The target is the Holliday junction branch migration complex subunit RuvA from Candidatus Magasanikbacteria.

Target sequence: MIAFLSGIIKEKEKQALTVIVGGIGYKIFVSNKLLEESKVGQAIEVYTHLQIREDAWELYGFSSRIDLDFFKLLLSVNGVGPKSALHIFNIGTTEEISRAIAEGDIAFLTKISGIGRKTAERMILDLKNKVGVLSGGGSMPARGAAADVVDALVQMGYSLADARSAVQKVGAQKDAGVLLKKTLAVLKT

Starting nanobody, numbered sequentially along the chain: QVQLVESGGGLVQAGGSLRLSCAASGFTISTSYMGWYRQAPGKEREFVAAIDPSGSDTYYADSVKGRFTISRDNAKNTVYLQMNSLKPEDTAVYYCAVIEPRRGSAVLGPAYWGQGTQVTVSS

Here is the predicted structure of the unmutated complex.
Amino acid sequence: MIAFLSGIIKEKEKQALTVIVGGIGYKIFVSNKLLEESKVGQAIEVYTHLQIREDAWELYGFSSRIDLDFFKLLLSVNGVGPKSALHIFNIGTTEEISRAIAEGDIAFLTKISGIGRKTAERMILDLKNKVGVLSGGGSMPARGAAADVVDALVQMGYSLADARSAVQKVGAQKDAGVLLKKTLAVLKT
Amino acid sequence: QVQLVESGGGLVQAGGSLRLSCAASGFTISTSYMGWYRQAPGKEREFVAAIDPSGSDTYYADSVKGRFTISRDNAKNTVYLQMNSLKPEDTAVYYCAVIEPRRGSAVLGPAYWGQGTQVTVSS
Repeated sequence: MIAFLSGIIKEKEKQALTVIVGGIGYKIFVSNKLLEESKVGQAIEVYTHLQIREDAWELYGFSSRIDLDFFKLLLSVNGVGPKSALHIFNIGTTEEISRAIAEGDIAFLTKISGIGRKTAERMILDLKNKVGVLSGGGSMPARGAAADVVDALVQMGYSLADARSAVQKVGAQKDAGVLLKKTLAVLKT
Repeated sequence: QVQLVESGGGLVQAGGSLRLSCAASGFTISTSYMGWYRQAPGKEREFVAAIDPSGSDTYYADSVKGRFTISRDNAKNTVYLQMNSLKPEDTAVYYCAVIEPRRGSAVLGPAYWGQGTQVTVSS
């Protein structure tokens, strides 16, 4: 397993970088954004996924652990291969794509080369409940917002039972910040 | 506080050699990529050479490849640039830099510059 590489960019191709590490050149497939940011001679540090095929070993590289984890989540969907999953990063950020999955936005997902309507529907079905973990802020309806607020309330010293009851009384909100504020108001009564 | 101090510059005839040194203080360079850059009058600062933390991997701009050698001595917290077969076009202020991760990018870039050392190559 190759999980991370730190080296110097020797060569730049249309979809890949060659990175020298200890005298060895690693060909790493990357998103268009990372490719555009990169110049030969620059140092680079990437989180990697090693795809083992019958006749090849392929490395896919990402600038953050969050992006790598999202790529692996996409690979779990039948009909989504590693090159298709990489191309998803060309149409939006991890947050934008996660939002599209959570909202069932098939039109957005089918913009991805190699992703048809059937595969986009499978992505939504398989991943809708999982993409809430990747939500970072209050800009997105998150399935896990209630769990995040419950955890925060427990860290503040409220009992688990009280925290869950209060969150349930308030109900669904647009983001965790709004939910937290309203839940705290309930707990003070 | 991070400080980088370049030395070893001067006036040299074409075809001659100089060795630049970059002594670091306020941090340990052994975990950092290090680089040399140069700036000729009226031009932008340009990349010259880079070296990985262990010293095993180096990279050079095409204009200096085969003539310049970057090296490091992590025990002395120092980076070197050996410059051979110097040409008048190598005349510039030479800067050492720590090469570090940038926020939100996998690509590392120069940070923590020294004051520079002048290299002048006469014909």

All structures and changes in binding described here were computed, not measured.

## Design 1: S105G

Modeling suggested that, upon S105G, the binder lost much of its affinity for the target. In the starting design, our first parent, S105 of CDR3 made a hydrogen bond to E37 on a target helix. With glycine, no reliable complex was predicted. Glycine has no hydroxyl and makes a loop more flexible, and either effect could have been responsible.

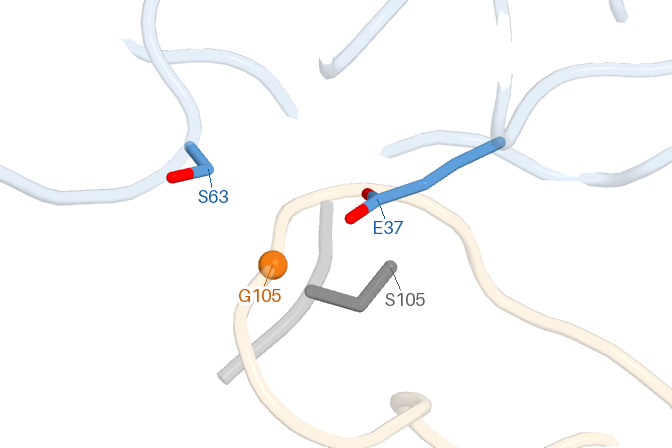
S105G near target E37 and S63, with the old side chain in gray, the new residue in orange and target residues in blue. In every panel, a dashed line is a polar contact in that particular model; some don't hold up in repeat predictions, and the text doesn't count them.

## Design 2: L108I

With L108I, predicted affinity fell sharply. L108 of CDR3 had made a backbone-to-backbone hydrogen bond with target A43 and lain against the strand from A43 to E45. The variant could not be placed with confidence. Isoleucine is similar in size and hydrophobicity but branches next to the backbone, which may have disturbed that pairing.

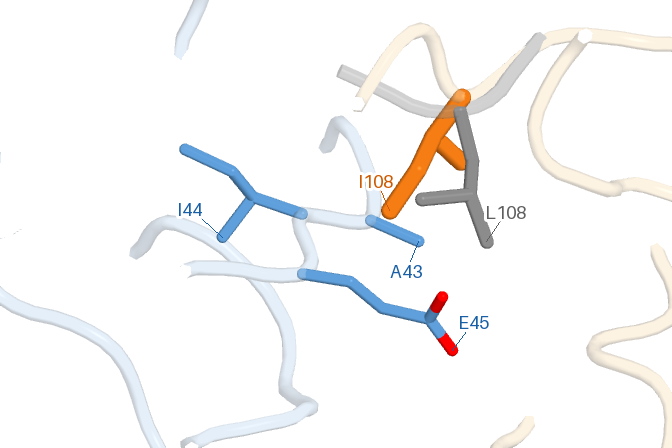
L108I laid onto the parent's pose, beside target A43, I44 and E45.

## Design 3: Y33F+S105Y

The expectation for Y33F+S105Y was much weaker binding. Y33 of CDR1 had hydrogen-bonded to target S6 and to the backbone of S6 and G7, while resting on G7, I8 and A43. Phenylalanine kept the ring without its hydroxyl, and a bulky tyrosine replaced the serine that bonded to target E37. No dependable pose emerged, and the two effects could not be separated.

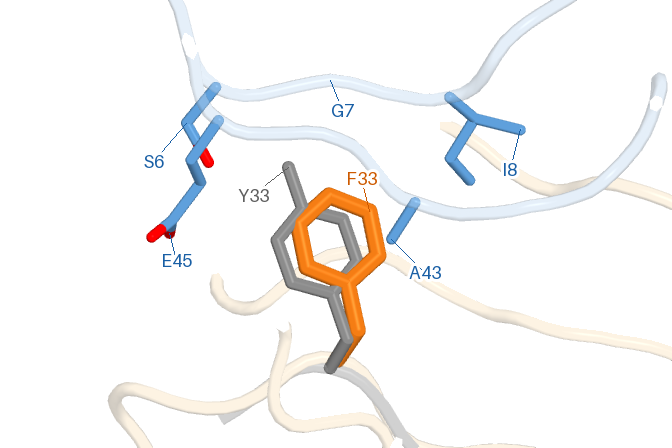
Y33F laid onto the parent's pose, with target S6, G7, I8, A43 and E45.

## Design 4: L108N

For L108N, predicted binding deteriorated greatly relative to the parent, and the binder's position became uncertain. Asparagine could in principle still make the backbone bond to target A43. The likelier problem was a polar amide where leucine had offered a nonpolar surface to target A43, I44 and E45.

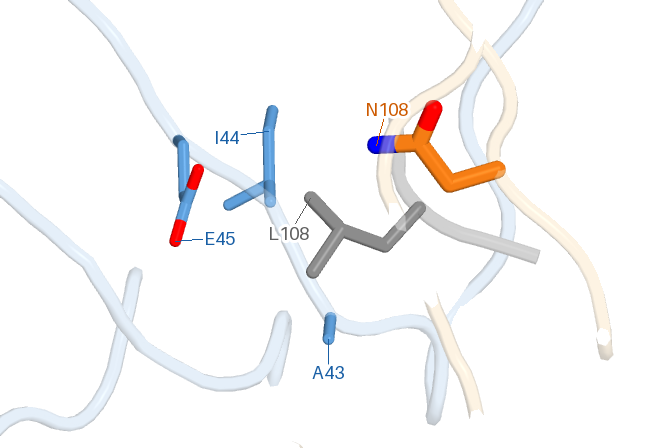
L108N laid onto the parent's pose, beside target A43, I44 and E45.

## Design 5: Y33V+D52S

Modeling suggested a large loss of affinity upon Y33V+D52S, with no trustworthy complex. Valine has neither the reach nor the hydroxyl that Y33 had used at target S6 and G7. D52 of CDR2 had made no consistent contact with the target. That made position 33 the stronger suspect, although the pair did not isolate it.

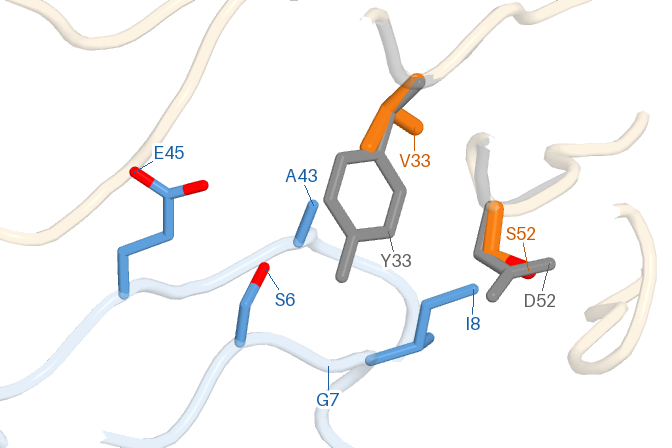
Y33V+D52S laid onto the parent's pose, with target S6, G7, I8, A43 and E45.

## Design 6: Y33W+S105L

With Y33W+S105L, affinity was predicted to decrease steeply, and no convincing pose was found. Both mutations exchanged a hydroxyl-bearing side chain for a larger, more hydrophobic one. Tryptophan can donate a hydrogen bond, but probably not with the geometry tyrosine had at target S6 and G7. Leucine's side chain cannot donate one to target E37 at all. Either change might have sufficed.

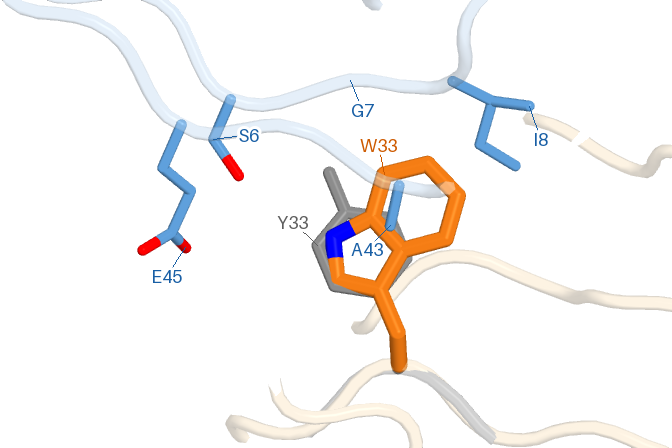
Y33W laid onto the parent's pose, with target S6, G7, I8, A43 and E45.

## Design 7: L108F

L108F was expected to weaken binding severely. Leucine had fitted along target A43 to E45, whereas the phenylalanine variant had no reliable placement. The ring preserved hydrophobic character, so its greater bulk and rigidity were the more plausible difficulty in this parent.

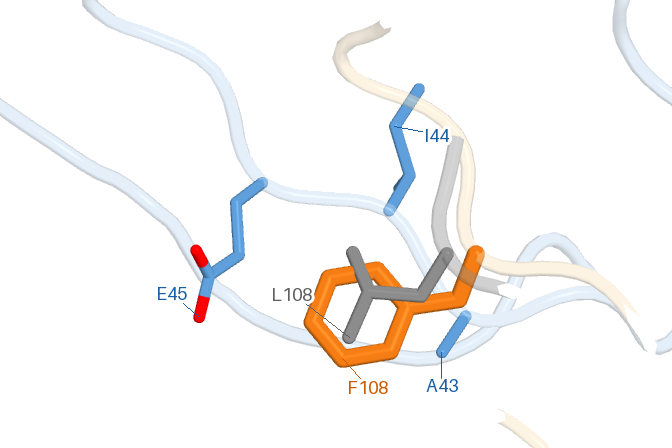
L108F beside target A43, I44 and E45.

## Design 8: I99Q

For I99Q, predicted binding improved on the parent. I99 of CDR3 had only grazed target A43. Glutamine hydrogen-bonded to the backbone of target G41 and A43 and lay against Q42. Its amide can both donate and accept, which probably suited the exposed backbone of this strand.

Elsewhere, binder F47 gained contact with target G41 and binder Y59 with target K10, although binder K65 also came near the like-charged K10. This design became the parent.

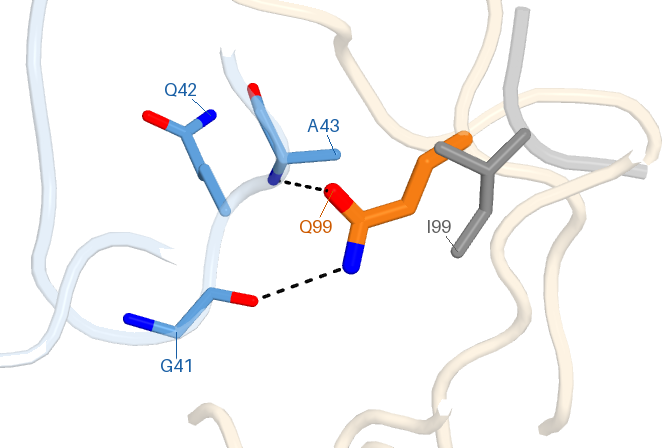
I99Q with target G41, Q42 and A43.

## Design 9: D52S

Modeling suggested that the binder lost affinity upon D52S. Aspartate and serine both made only marginal contact with target I8, so the contacts did not explain the loss. The parent kept D52.

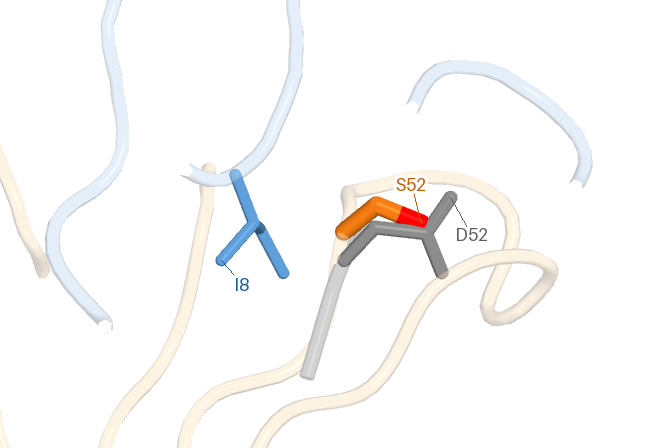
D52S near target I8.

## Design 10: Q99T+G104S

With Q99T+G104S, computed affinity dropped a long way, and the complex was no longer well defined. Threonine is polar but probably too short to reproduce the bonds from Q99 to target G41 and A43. G104 of CDR3 had only brushed target K33 and S63, though serine might have restricted the loop's shape. The loss could not be assigned to either mutation.

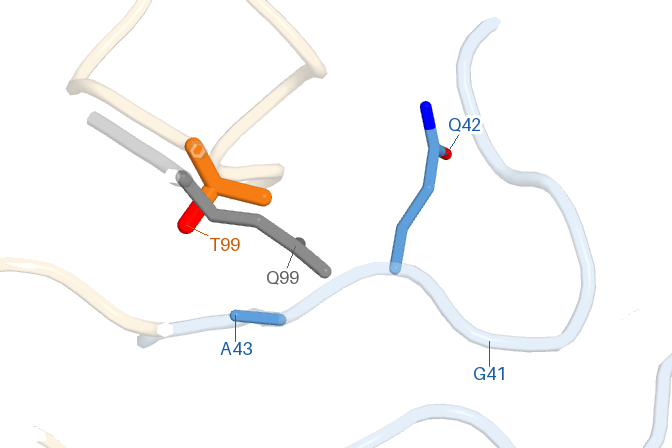
Q99T with target G41, Q42 and A43.

## Design 11: Y33H+V107K

The prediction for Y33H+V107K was far weaker binding, without a credible pose. Histidine is aromatic and polar, but shorter than the tyrosine that had reached target S6 and G7. V107 of CDR3 had nestled against target S38, Q42 and I44, where a long, charged lysine might fit poorly. Both were plausible causes.

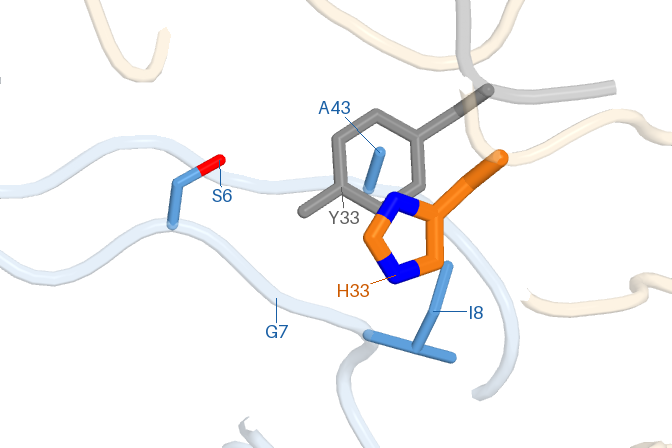
Y33H with target S6, G7, I8 and A43.

## Design 12: D52I+L108F

For D52I+L108F, predicted binding deteriorated relative to the parent. I52 packed against target I8, which aspartate had scarcely reached. F108 kept leucine's contacts with target A43 to E45, including the backbone pairing, and added a backbone hydrogen bond to Q42. However, binder Y33 lost its bonds to the backbone of target S6 and G7, along with its packing on G7.

The local gains seem to have come at the expense of the Y33 site, though which mutation disturbed it was unclear. Unlike design 7, this one, with Q99 and I52 present, accommodated phenylalanine in a defined complex.

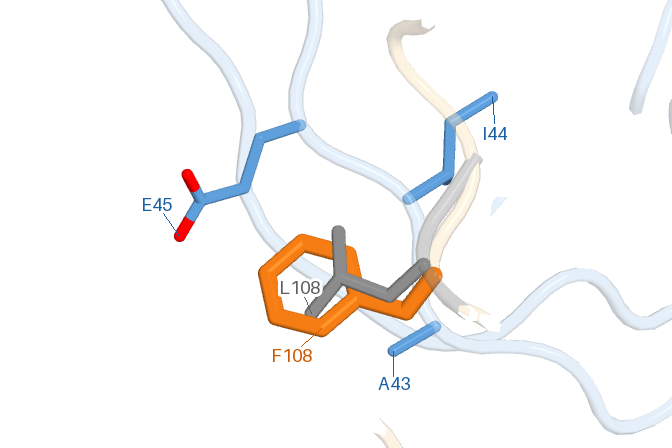
L108F, from design 12, beside target A43, I44 and E45.

## Design 13: Y33D

Modeling suggested that, upon Y33D, the binder lost much of its affinity and had no dependable pose. Aspartate lacks the ring that had covered target G7, I8 and A43, and its short, charged side chain was unlikely to restore the bonds to S6 and G7. Here position 33 changed alone, so the loss could be attributed to it.

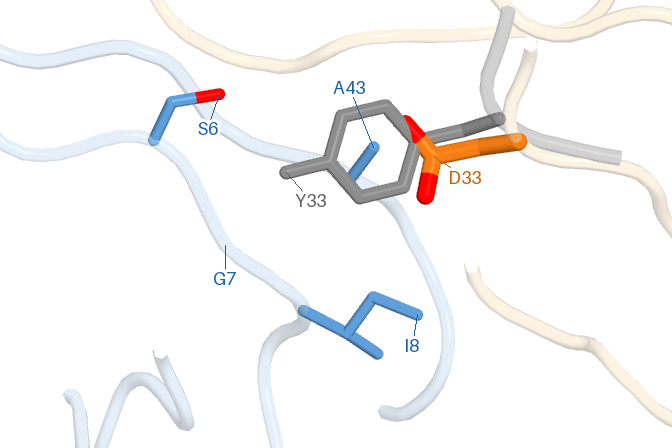
Y33D with target S6, G7, I8 and A43.

## Design 14: Q99Y+A106F

With Q99Y+A106F, predicted affinity decreased heavily. Tyrosine removed the amide that had bonded to target G41 and A43. A106 of CDR3 had tucked against target L34, I44 and S63 while pairing with the backbone of E45, probably leaving little room for a ring. No reliable complex was obtained, so crowding at either position remained an inference.

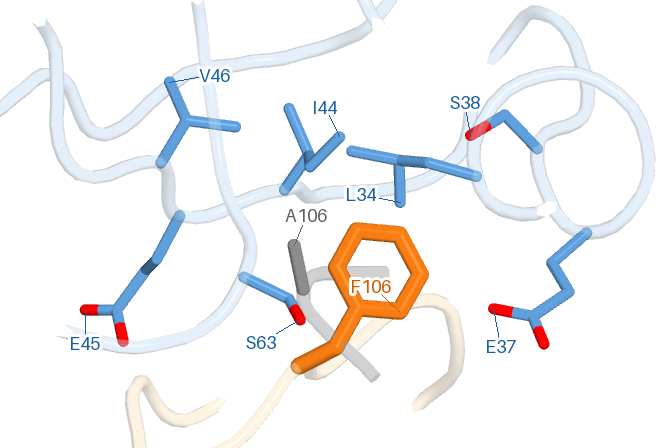
A106F among target L34, E37, S38, I44, E45, V46 and S63.

## Design 15: P101R+G109I

P101R+G109I, both in CDR3, was expected to strengthen binding. P101 had hardly reached target E45, whereas arginine formed a salt bridge with it and a hydrogen bond to the backbone of target S63. Position 109 only skimmed target Q42, before and after. Binder K65 also no longer sat close to target K10.

The contacts pointed to arginine, whose long, positive side chain suits an acidic neighbor, but neither mutation was tried alone. Both were carried into the new parent.

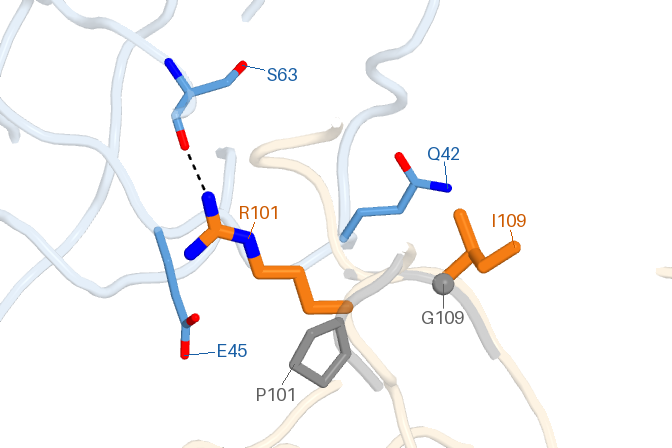
P101R+G109I with target Q42, E45 and S63.

## Design 16: A106G

For A106G, predicted binding stayed about level with the parent. Glycine gave up alanine's packing against target L34, I44 and S63, but kept the backbone pairing with E45 and added a backbone hydrogen bond to S63. Binder K65 again approached target K10. These changes may have offset one another, and the methyl group appeared dispensable. The parent kept A106.

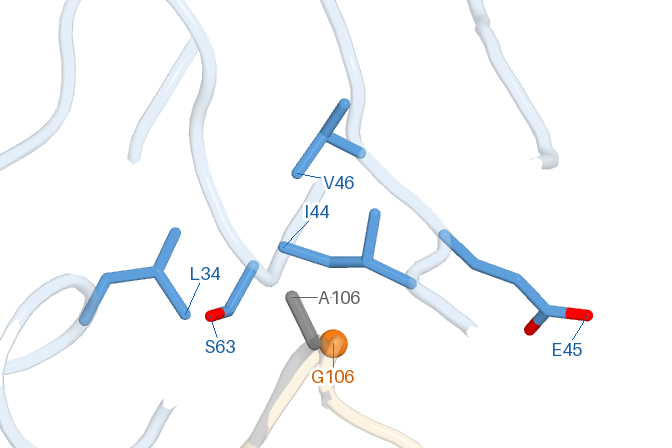
A106G among target L34, I44, E45, V46 and S63.

## Design 17: Y59V

Modeling suggested that the binder gained affinity upon Y59V. Y59 of CDR2 had contacted target I8, K10, V40 and G41 and hydrogen-bonded to the backbone of K10. Valine kept only the packing on I8 and K10.

Other binder residues gained contacts: F47 with target V40, A50 with G41, and D57 with V21. Binder L108 lost its contact with target I44. The smaller side chain may have let its neighbors settle closer, outweighing the lost hydrogen bond. Y59V was kept.

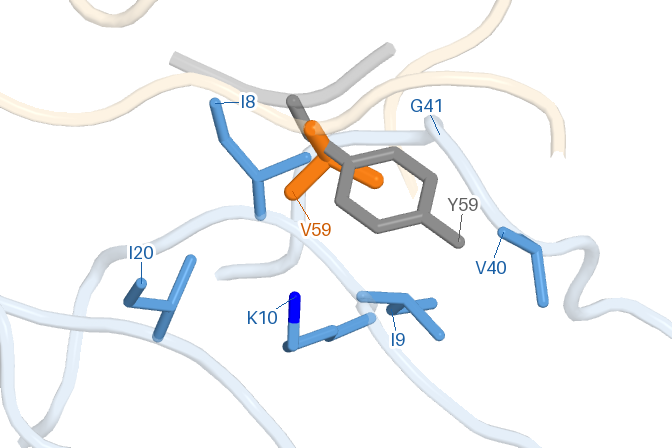
Y59V with target I8, I9, K10, I20, V40 and G41.

## The final design

The best design carried Y59V+I99Q+P101R+G109I. It was predicted to bind far better than the starting nanobody, with a confidently modeled interface.

Final sequence: QVQLVESGGGLVQAGGSLRLSCAASGFTISTSYMGWYRQAPGKEREFVAAIDPSGSDTVYADSVKGRFTISRDNAKNTVYLQMNSLKPEDTAVYYCAVQERRRGSAVLIPAYWGQGTQVTVSS

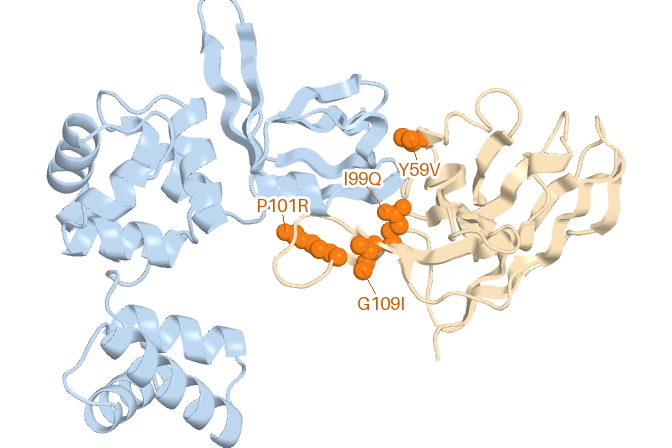
The whole final complex, with the target in pale blue, the binder in pale orange and side chains that differ from the start as orange spheres.

## What this target wants from a binder

The predictions favored a binder that satisfied the exposed backbone of the target's strands. Tyrosine at binder position 33 combined hydrogen bonds to target S6 and G7 with packing on I8 and A43. Every design that replaced it fared far worse, although only aspartate was tried alone. At binder position 99, glutamine was favored for its long reach and its amide, which met the backbone of target G41 and A43.

Binder residues 105 to 108 carried the contact along target A43 to E45 and the nearby helix. The models preferred serine at 105, facing target E37, and accepted either alanine or glycine at 106. Valine at 107 supplied compact packing, though it was never varied alone. Leucine at 108 did better than isoleucine, asparagine or phenylalanine.

Around this core, the predictions favored a positive arginine at binder 101, opposite target E45, with the caveat that it arrived together with I109. At binder 59 they preferred a small, hydrophobic valine to tyrosine against target I8 and K10. The unvaried binder residues F47, A50 and D57 completed the surface, with D57 bonding to the backbone of target G22 and G23.

The models argued against removing the hydroxyls at binder 33 and 105, and, less directly, against large rings at 99, 105 or 106. They also favored keeping binder D52 despite its slight contact. New contacts were not enough in themselves: a design that gained them while loosening Y33 was predicted to bind more weakly.